The target is a PqqD family protein from a Leptospiraceae bacterium.

Target sequence: MNQVMQNKAITPETIFKAGQDVSWREVDGQVVCMHLDNGEYFTLNGAAGVVWRSVLDGKNIHETAEQLKETYGIEAERAATDAQNFVRDLLESGLIEPAA

Starting nanobody, numbered sequentially along the chain: QVQLVETGGGLVQAGGSLRLSCAASGNFYGIATMGWYRQAPGKQRELVAAITSGGIINYADSVQGRFTISRDNAKNAVYLQMNSLTPEDTAVYFCNAIVYVSRKGLITANYWGQGTQVTVSS

Co-folded model of the target and the binder:
Amino acid sequence: MNQVMQNKAITPETIFKAGQDVSWREVDGQVVCMHLDNGEYFTLNGAAGVVWRSVLDGKNIHETAEQLKETYGIEAERAATDAQNFVRDLLESGLIEPAA
Amino acid sequence: QVQLVETGGGLVQAGGSLRLSCAASGNFYGIATMGWYRQAPGKQRELVAAITSGGIINYADSVQGRFTISRDNAKNAVYLQMNSLTPEDTAVYFCNAIVYVSRKGLITANYWGQGTQVTVSS
Repeated sequence: MNQVMQNKAITPETIFKAGQDVSWREVDGQVVCMHLDNGEYFTLNGAAGVVWRSVLDGKNIHETAEQLKETYGIEAERAATDAQNFVRDLLESGLIEPAA
Repeated sequence: QVQLVETGGGLVQAGGSLRLSCAASGNFYGIATMGWYRQAPGKQRELVAAITSGGIINYADSVQGRFTISRDNAKNAVYLQMNSLTPEDTAVYFCNAIVYVSRKGLITANYWGQGTQVTVSS
């Protein structure tokens, strides 16, 4: 049951890792992620790919927002909102989880 | 999570017709593509027909002119009308959907139904 994951205290300092049994590869500049247990797969384009790589490098949400700001030249508030939204989307898809 | 539920399979005599239905439910921001694939015993899964949200349709050559795909965006559903069926159409038919799981369409996910058996007797 994933309600506990949805209710965990996620902060700008939270660090994530790839979800259980998630495999991923880069194909033609896109990130493709797959749940190995059921074959569901996801394609991450543009900023979503940047967020994925930042998170997998061990960066927290705040650092990931800085990466978006640097990469796209956007305002800090917009970058923070985008990073939070993409991280939420990745969490809800089971592609990442908080690191232990 | 997104679930795809197929209905409408069954046994039919050659020359007959069947209509397959598939509905998507769960958390998503929209559906980019829905379609049907089939897998006969001992064969690889193959595309039968697909339709985009904008109405672009692709059919496999083997079903062109006999099968018609349509979708109902309000119900998140796709349909396959199968006419002039032959025993070579016997297979498990799987619904497929590519859905948006982010608001800006930058993350898509690919989902499959469990399949529905279509058997065409001679």

All structures, and all gains, losses and ties in binding, are computed estimates rather than measurements.

Round 1 tries Y29->W/V101->I, and predicted binding is essentially unchanged. In the binder's CDR1, tryptophan gives up tyrosine's faint contact with target R88 and D89. In CDR3, isoleucine rests on target F42 just as valine does. Binder Q1 gains a hydrogen bond to the target's E92 backbone, but the starting design remains the parent sequence.

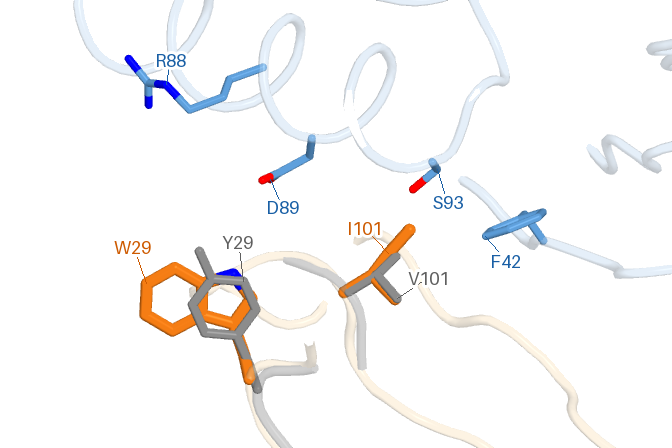
V101->I and Y29->W near target F42, R88 and D89, with old side chains gray, new ones orange and target residues blue. Only one of the repeated predictions is pictured each time, with dashes for its possible hydrogen bonds; some don't hold up in repeat predictions, and the text doesn't count them.

Round 2, S102->N in CDR3, is predicted to bind better. Serine only grazes D89 on a target helix, whereas the longer asparagine lies against it and forms a hydrogen bond, a natural pairing of amide and carboxylate that probably explains the gain. Binder K104 also settles against target F86. This variant becomes the parent sequence.

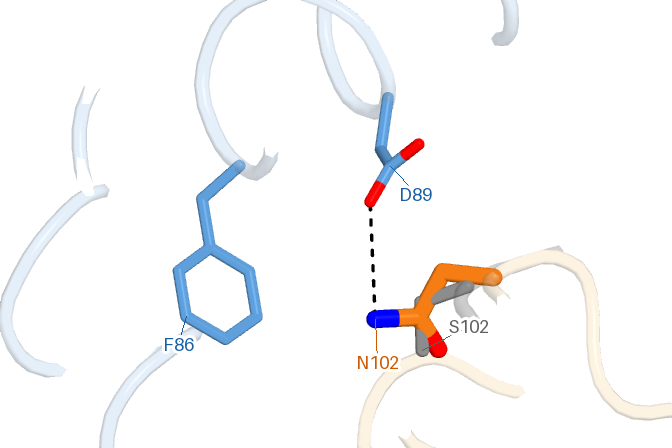
S102->N beside target F86 and D89.

In round 3, R103->A/L106->P/T108->D/Y111->R is predicted to bind much worse, and no reliable pose emerges. In the parent sequence, binder L106 and T108 form backbone hydrogen bonds with target N45 and T43, pairing CDR3 with a target strand. Proline lacks a backbone NH and aspartate is a poor strand former, so either could upset that pairing, though neither is tested alone.

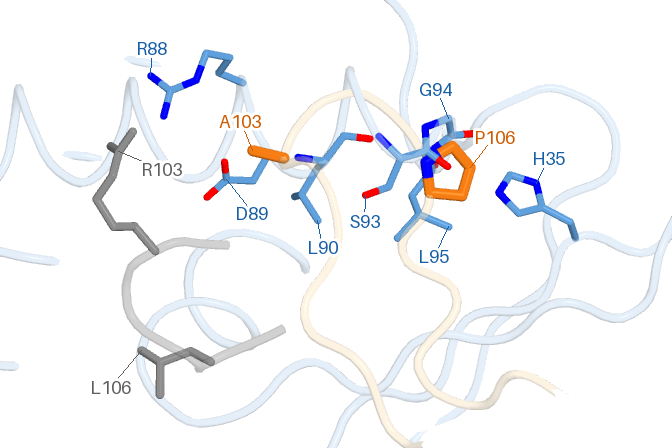
L106->P and R103->A laid onto the earlier pose, near target R88, D89 and L90.

With N110->F in round 4, the binder is predicted to bind worse. This CDR3 position keeps its backbone hydrogen bond and its packing with target Y41, but loses the hydrogen bond made by the asparagine side chain. Here the ring apparently does not make up for that loss, and N110 stays.

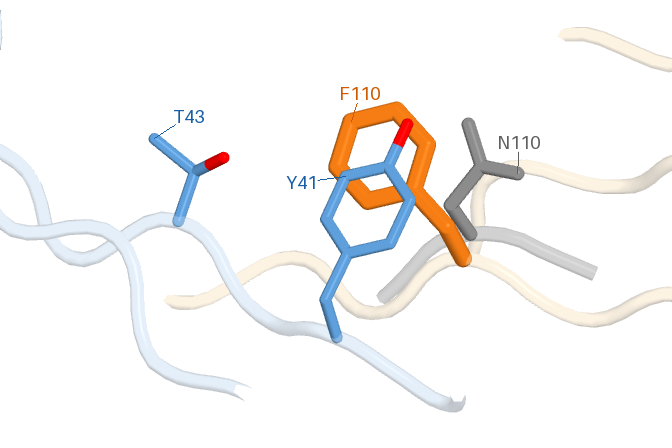
N110->F beside target Y41 and T43.

Round 5 combines R103->T/L106->R/I107->A/Y111->V and is predicted to bind far worse, with no trustworthy placement on the target. Binder L106 normally leans on target F86, and I107 on L44 and A48. Adding charge at one and shrinking the other plausibly undermines this hydrophobic anchor, although the other swaps may contribute.

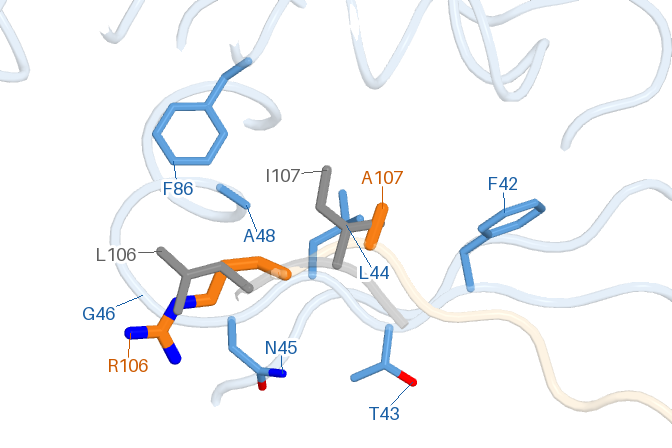
L106->R and I107->A laid onto the earlier pose, near target L44, A48 and F86.

Round 6 brings N102->S/L106->F/N110->F/Y111->L, which is predicted to bind much better. Binder F106 keeps the backbone bond to target N45 and sets an aromatic ring against F86. F110 lies on target Y41, and L111 takes over the contact with E40. Nearby, binder I107 now reaches target L90, and framework residue W112 adds a backbone hydrogen bond to E40, extending the pairing.

The gain comes despite losing the binder's hydrogen bond from position 102 to target D89 and its K104 contact with F86. It also includes N110->F, unfavorable alone, so context seems to matter and no single swap can take the credit. The whole set passes into the parent sequence.

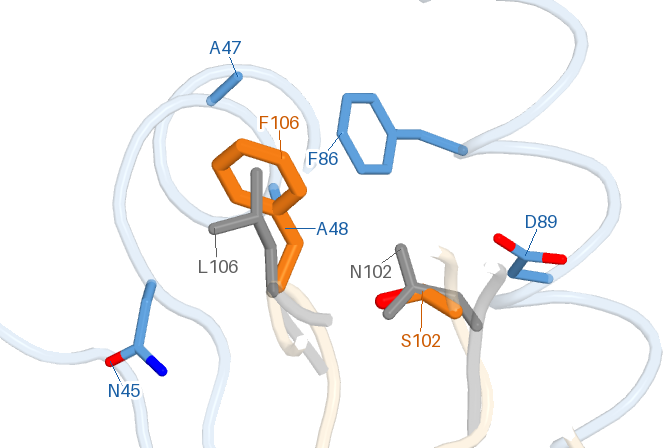
L106->F and N102->S near target N45, F86 and D89.

For S102->M/F106->Y/I107->V/F110->L in round 7, the design is predicted to bind much worse and has no dependable pose. The swaps look mild, but they add a hydroxyl to the ring facing target F86, shorten the side chain reaching L44, A48 and L90, and remove the ring on Y41. Which matters most is unresolved.

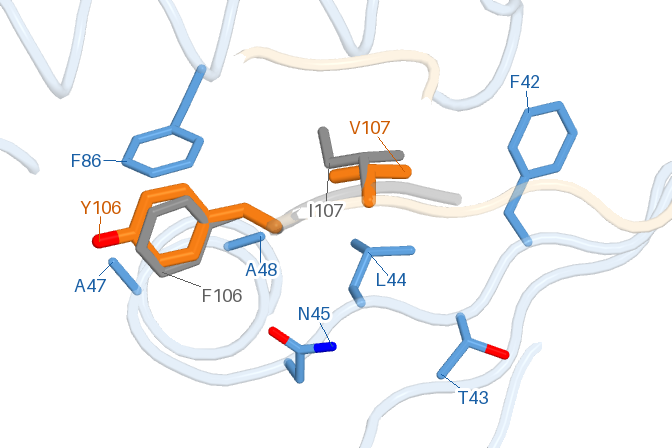
F106->Y and I107->V near target L44, A48 and F86.

Round 8, I107->F/L111->K, is predicted to bind far worse. Binder F107 touches target F42, L44, D89, L90 and L95 but leaves A48, while binder V101 loses its contact with F42. K111 forms a salt bridge with target E40. The new contacts look attractive, but the ring may crowd a site that suits isoleucine, and an exposed salt bridge often adds little.

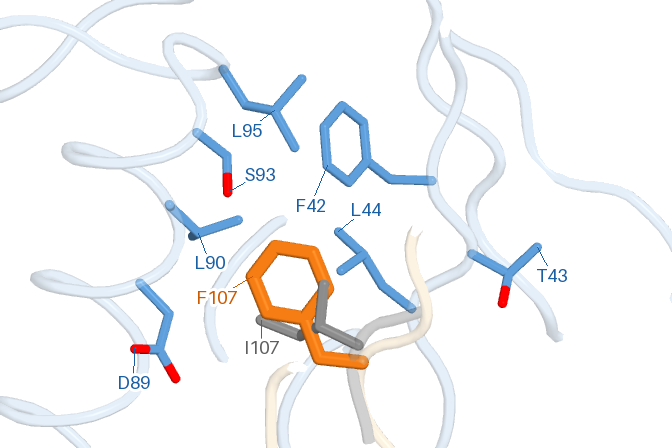
I107->F among target F42, L44, L90 and L95.

T108->A, in round 9, is predicted to bind worse. The backbone bond to target T43 survives and binder F106 even picks up target G46, so the contacts do not explain the decline. Threonine's branched side chain favors an extended backbone and may help hold CDR3 in shape for pairing.

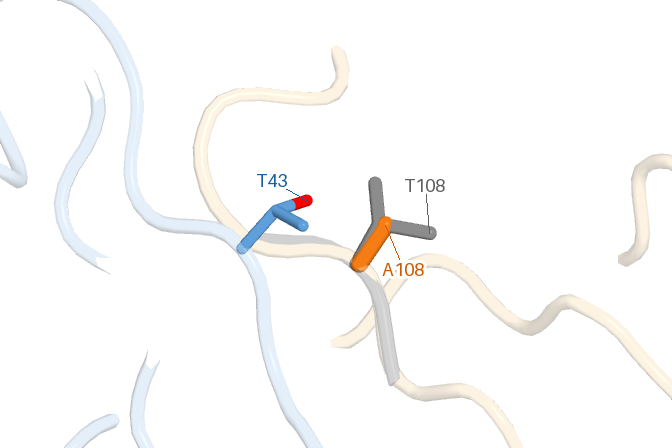
T108->A opposite target T43.

Round 10 tests R103->K/F106->D/F110->A/L111->Y and is predicted to bind much worse. Binder K103 just brushes target D89, D106 hydrogen-bonds to the A47 backbone, and K104 gains a salt bridge with D82. Against that, the rings facing target F86 and Y41 are gone, as is binder W112's bond to E40. The polar additions seem a poor trade for that packing.

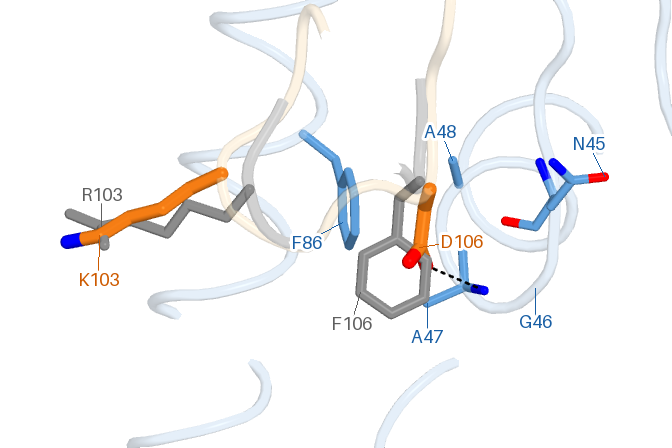
F106->D and R103->K near target N45, A47 and F86.

The round 11 pair, F106->L/F110->S, is predicted to bind far worse. Both positions keep their backbone bonds and still touch target F86 and Y41 respectively, but binder W112 again loses its bond to E40. Smaller side chains presumably cover the target's aromatic residues less well.

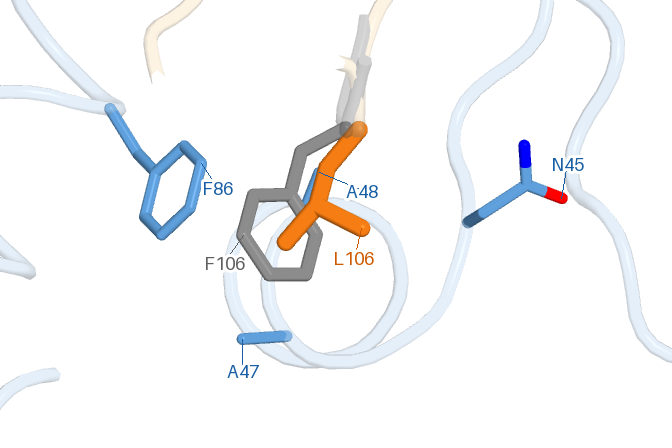
F106->L near target N45 and F86.

Round 12 makes the single swap F106->K, which is predicted to bind worse. Lysine preserves the backbone bond to target N45 and still lies against F86. With the partners unchanged, the likely difference is that a flexible, charged chain suits this nonpolar surface less than a flat ring does.

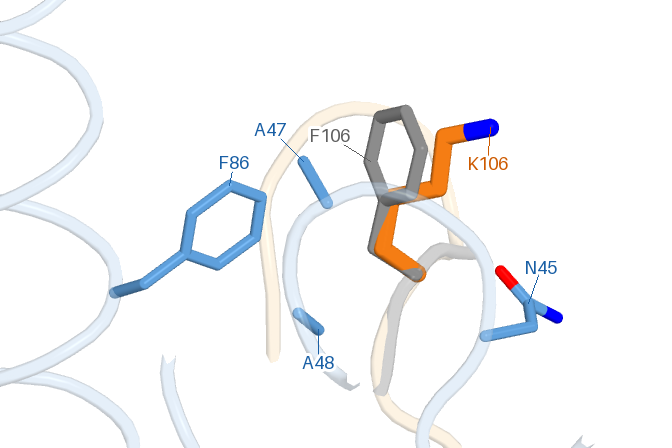
F106->K near target N45, A48 and F86.

In round 13, N58->E/K104->R/F106->D/F110->S is predicted to bind much worse. Binder position 58, in CDR2, stays clear of the target. R104 forms a salt bridge with target D82 but also approaches the like-charged R78, and D106 again bonds to the A47 backbone. As before, polar contacts do not appear to compensate for removing both phenylalanines.

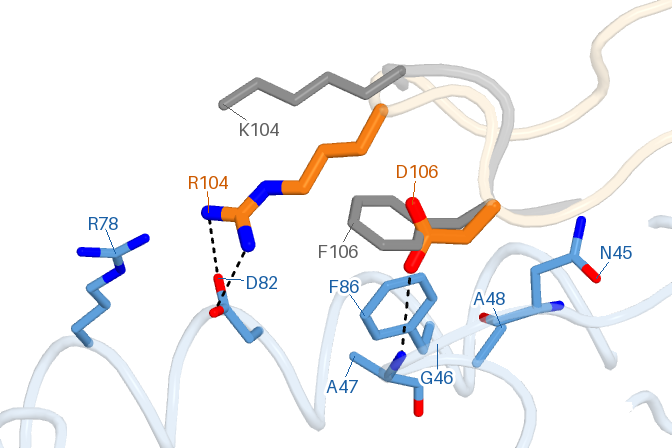
F106->D and K104->R near target A47, R78, D82 and F86.

Round 14 applies Y29->W/S102->T/F106->L/L111->Y and is predicted to bind far worse, yielding no credible pose. Binder Y29 and S102 have only marginal contact with target D89 in the parent sequence. Suspicion therefore falls more on undoing the round 6 swaps facing target F86 and E40, though this is not isolated.

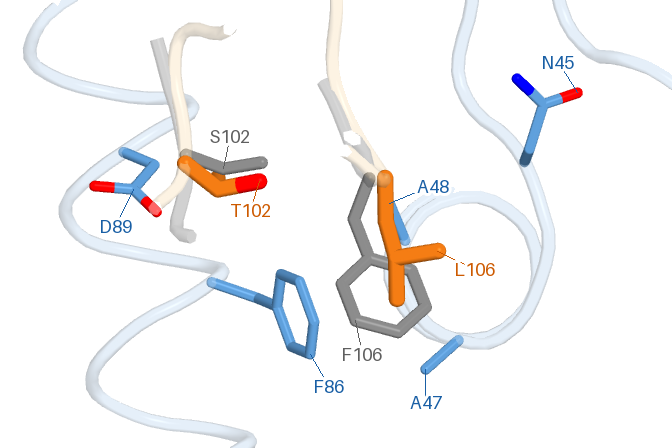
F106->L and S102->T near target N45, F86 and D89.

With G105->S/F106->D/F110->A/L111->Y, round 15 is predicted to bind much worse. Serine loses the backbone hydrogen bond that binder G105 makes to target N45. The rest echoes round 10: the binder gains polar links to target A47 and D82, while shedding both rings and W112's bond to E40.

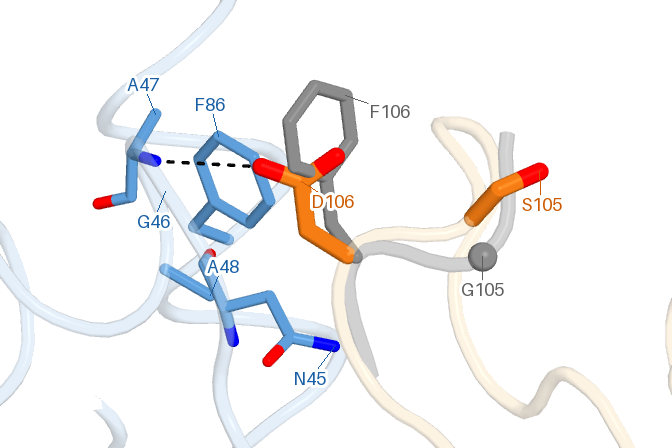
F106->D and G105->S near target N45, A47 and F86.

Round 16 changes only F110->M, and the variant is predicted to bind far worse. Methionine keeps the backbone bond and the contact with target Y41, so no lost partner accounts for the drop. In this parent sequence hydrophobicity alone is apparently insufficient, and the shape and rigidity of the ring may be what counts.

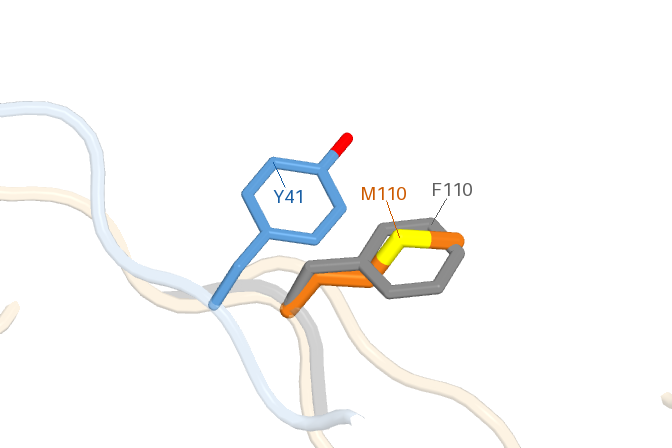
F110->M beside target Y41.

Round 17, A32->V/T33->S in CDR1, is predicted to bind better. Neither position has a stable target contact before or after, although binder F106 gains one with target G46. That contact also appears in weaker variants, so it is not a sufficient explanation, and an indirect effect on loop shape is possible. Both swaps join the parent sequence.

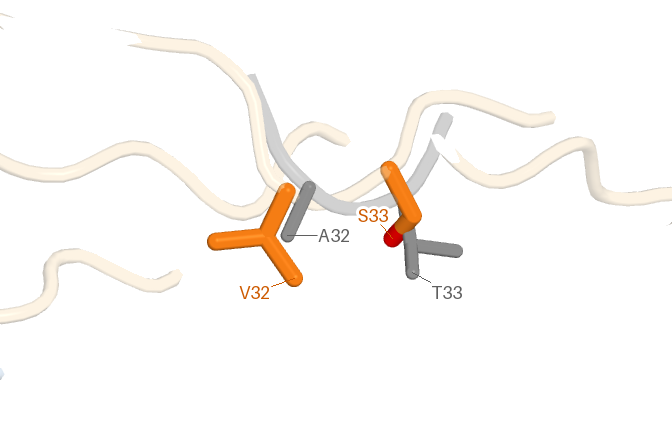
A32->V and T33->S, with no target residue close enough to be drawn.

In round 18, G105->Q/A109->Y is predicted to bind worse. The binder adopts a different pose: Q105 hydrogen-bonds to the target's Y41 backbone, far along the strand from glycine's light contact with N45, and Y109 only skims N45 where alanine sat on F42. The larger side chains may not fit the original arrangement.

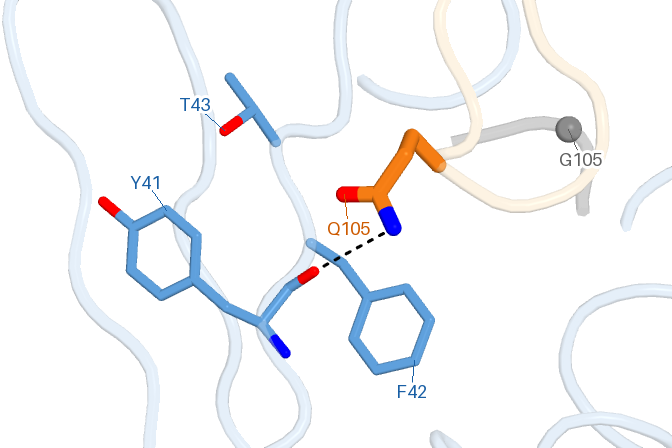
G105->Q near target Y41, F42 and T43, with the old binder laid onto the new pose.

Round 19 tries S102->N/R103->K/T108->S/F110->Y, which is predicted to bind much worse and gives no reliable pose. Binder positions 102 and 103 only graze the target helix carrying D89, and asparagine at 102 helped earlier. Losing threonine's branching opposite target T43 or adding a hydroxyl beside Y41 could be responsible, but the swaps cannot be separated.

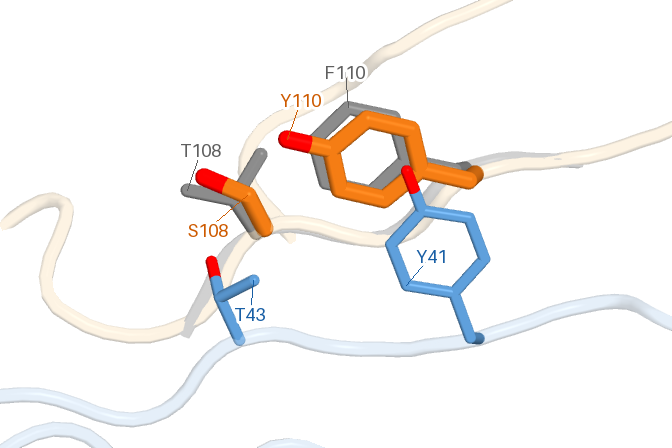
F110->Y and T108->S opposite target Y41 and T43.

The best design is the round 17 variant, carrying A32->V/T33->S/L106->F/N110->F/Y111->L relative to the start. It is predicted to bind much better than the starting nanobody, with a confidently modelled interface.

Final sequence: QVQLVETGGGLVQAGGSLRLSCAASGNFYGIVSMGWYRQAPGKQRELVAAITSGGIINYADSVQGRFTISRDNAKNAVYLQMNSLTPEDTAVYFCNAIVYVSRKGFITAFLWGQGTQVTVSS

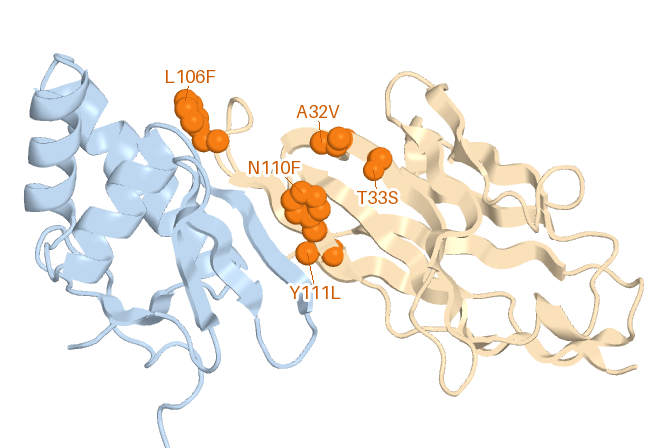
The final complex, with the target pale blue, the binder pale orange and side chains that differ from the start as orange spheres.

For this target, the predictions favor a CDR3 that runs along the target's E40 to N45 stretch, with backbone hydrogen bonds from binder positions 106, 108, 110 and 112. They favor phenylalanine at 106 against target F86, threonine at 108 opposite T43, and phenylalanine at 110 against Y41, the last only in the company of F106 and L111. The best model also has isoleucine at 107 among target F42, L44, A48 and L90, compact V101 and A109 on F42, leucine at 111 on E40, and glycine at 105. At the edge, binder Y29 hydrogen-bonds to target R88, and V32 with S33 seems to help indirectly.

The predictions argue against charge at binder position 106, replacing F110 in the final context, and alanine at 108. Less certainly, since these swaps come in groups, they disfavor resizing I107 or enlarging G105 and A109. Salt bridges to target D82 or E40 rescue none of the variants that gain them, so the modelled preference is to preserve backbone pairing and close-fitting nonpolar side chains first.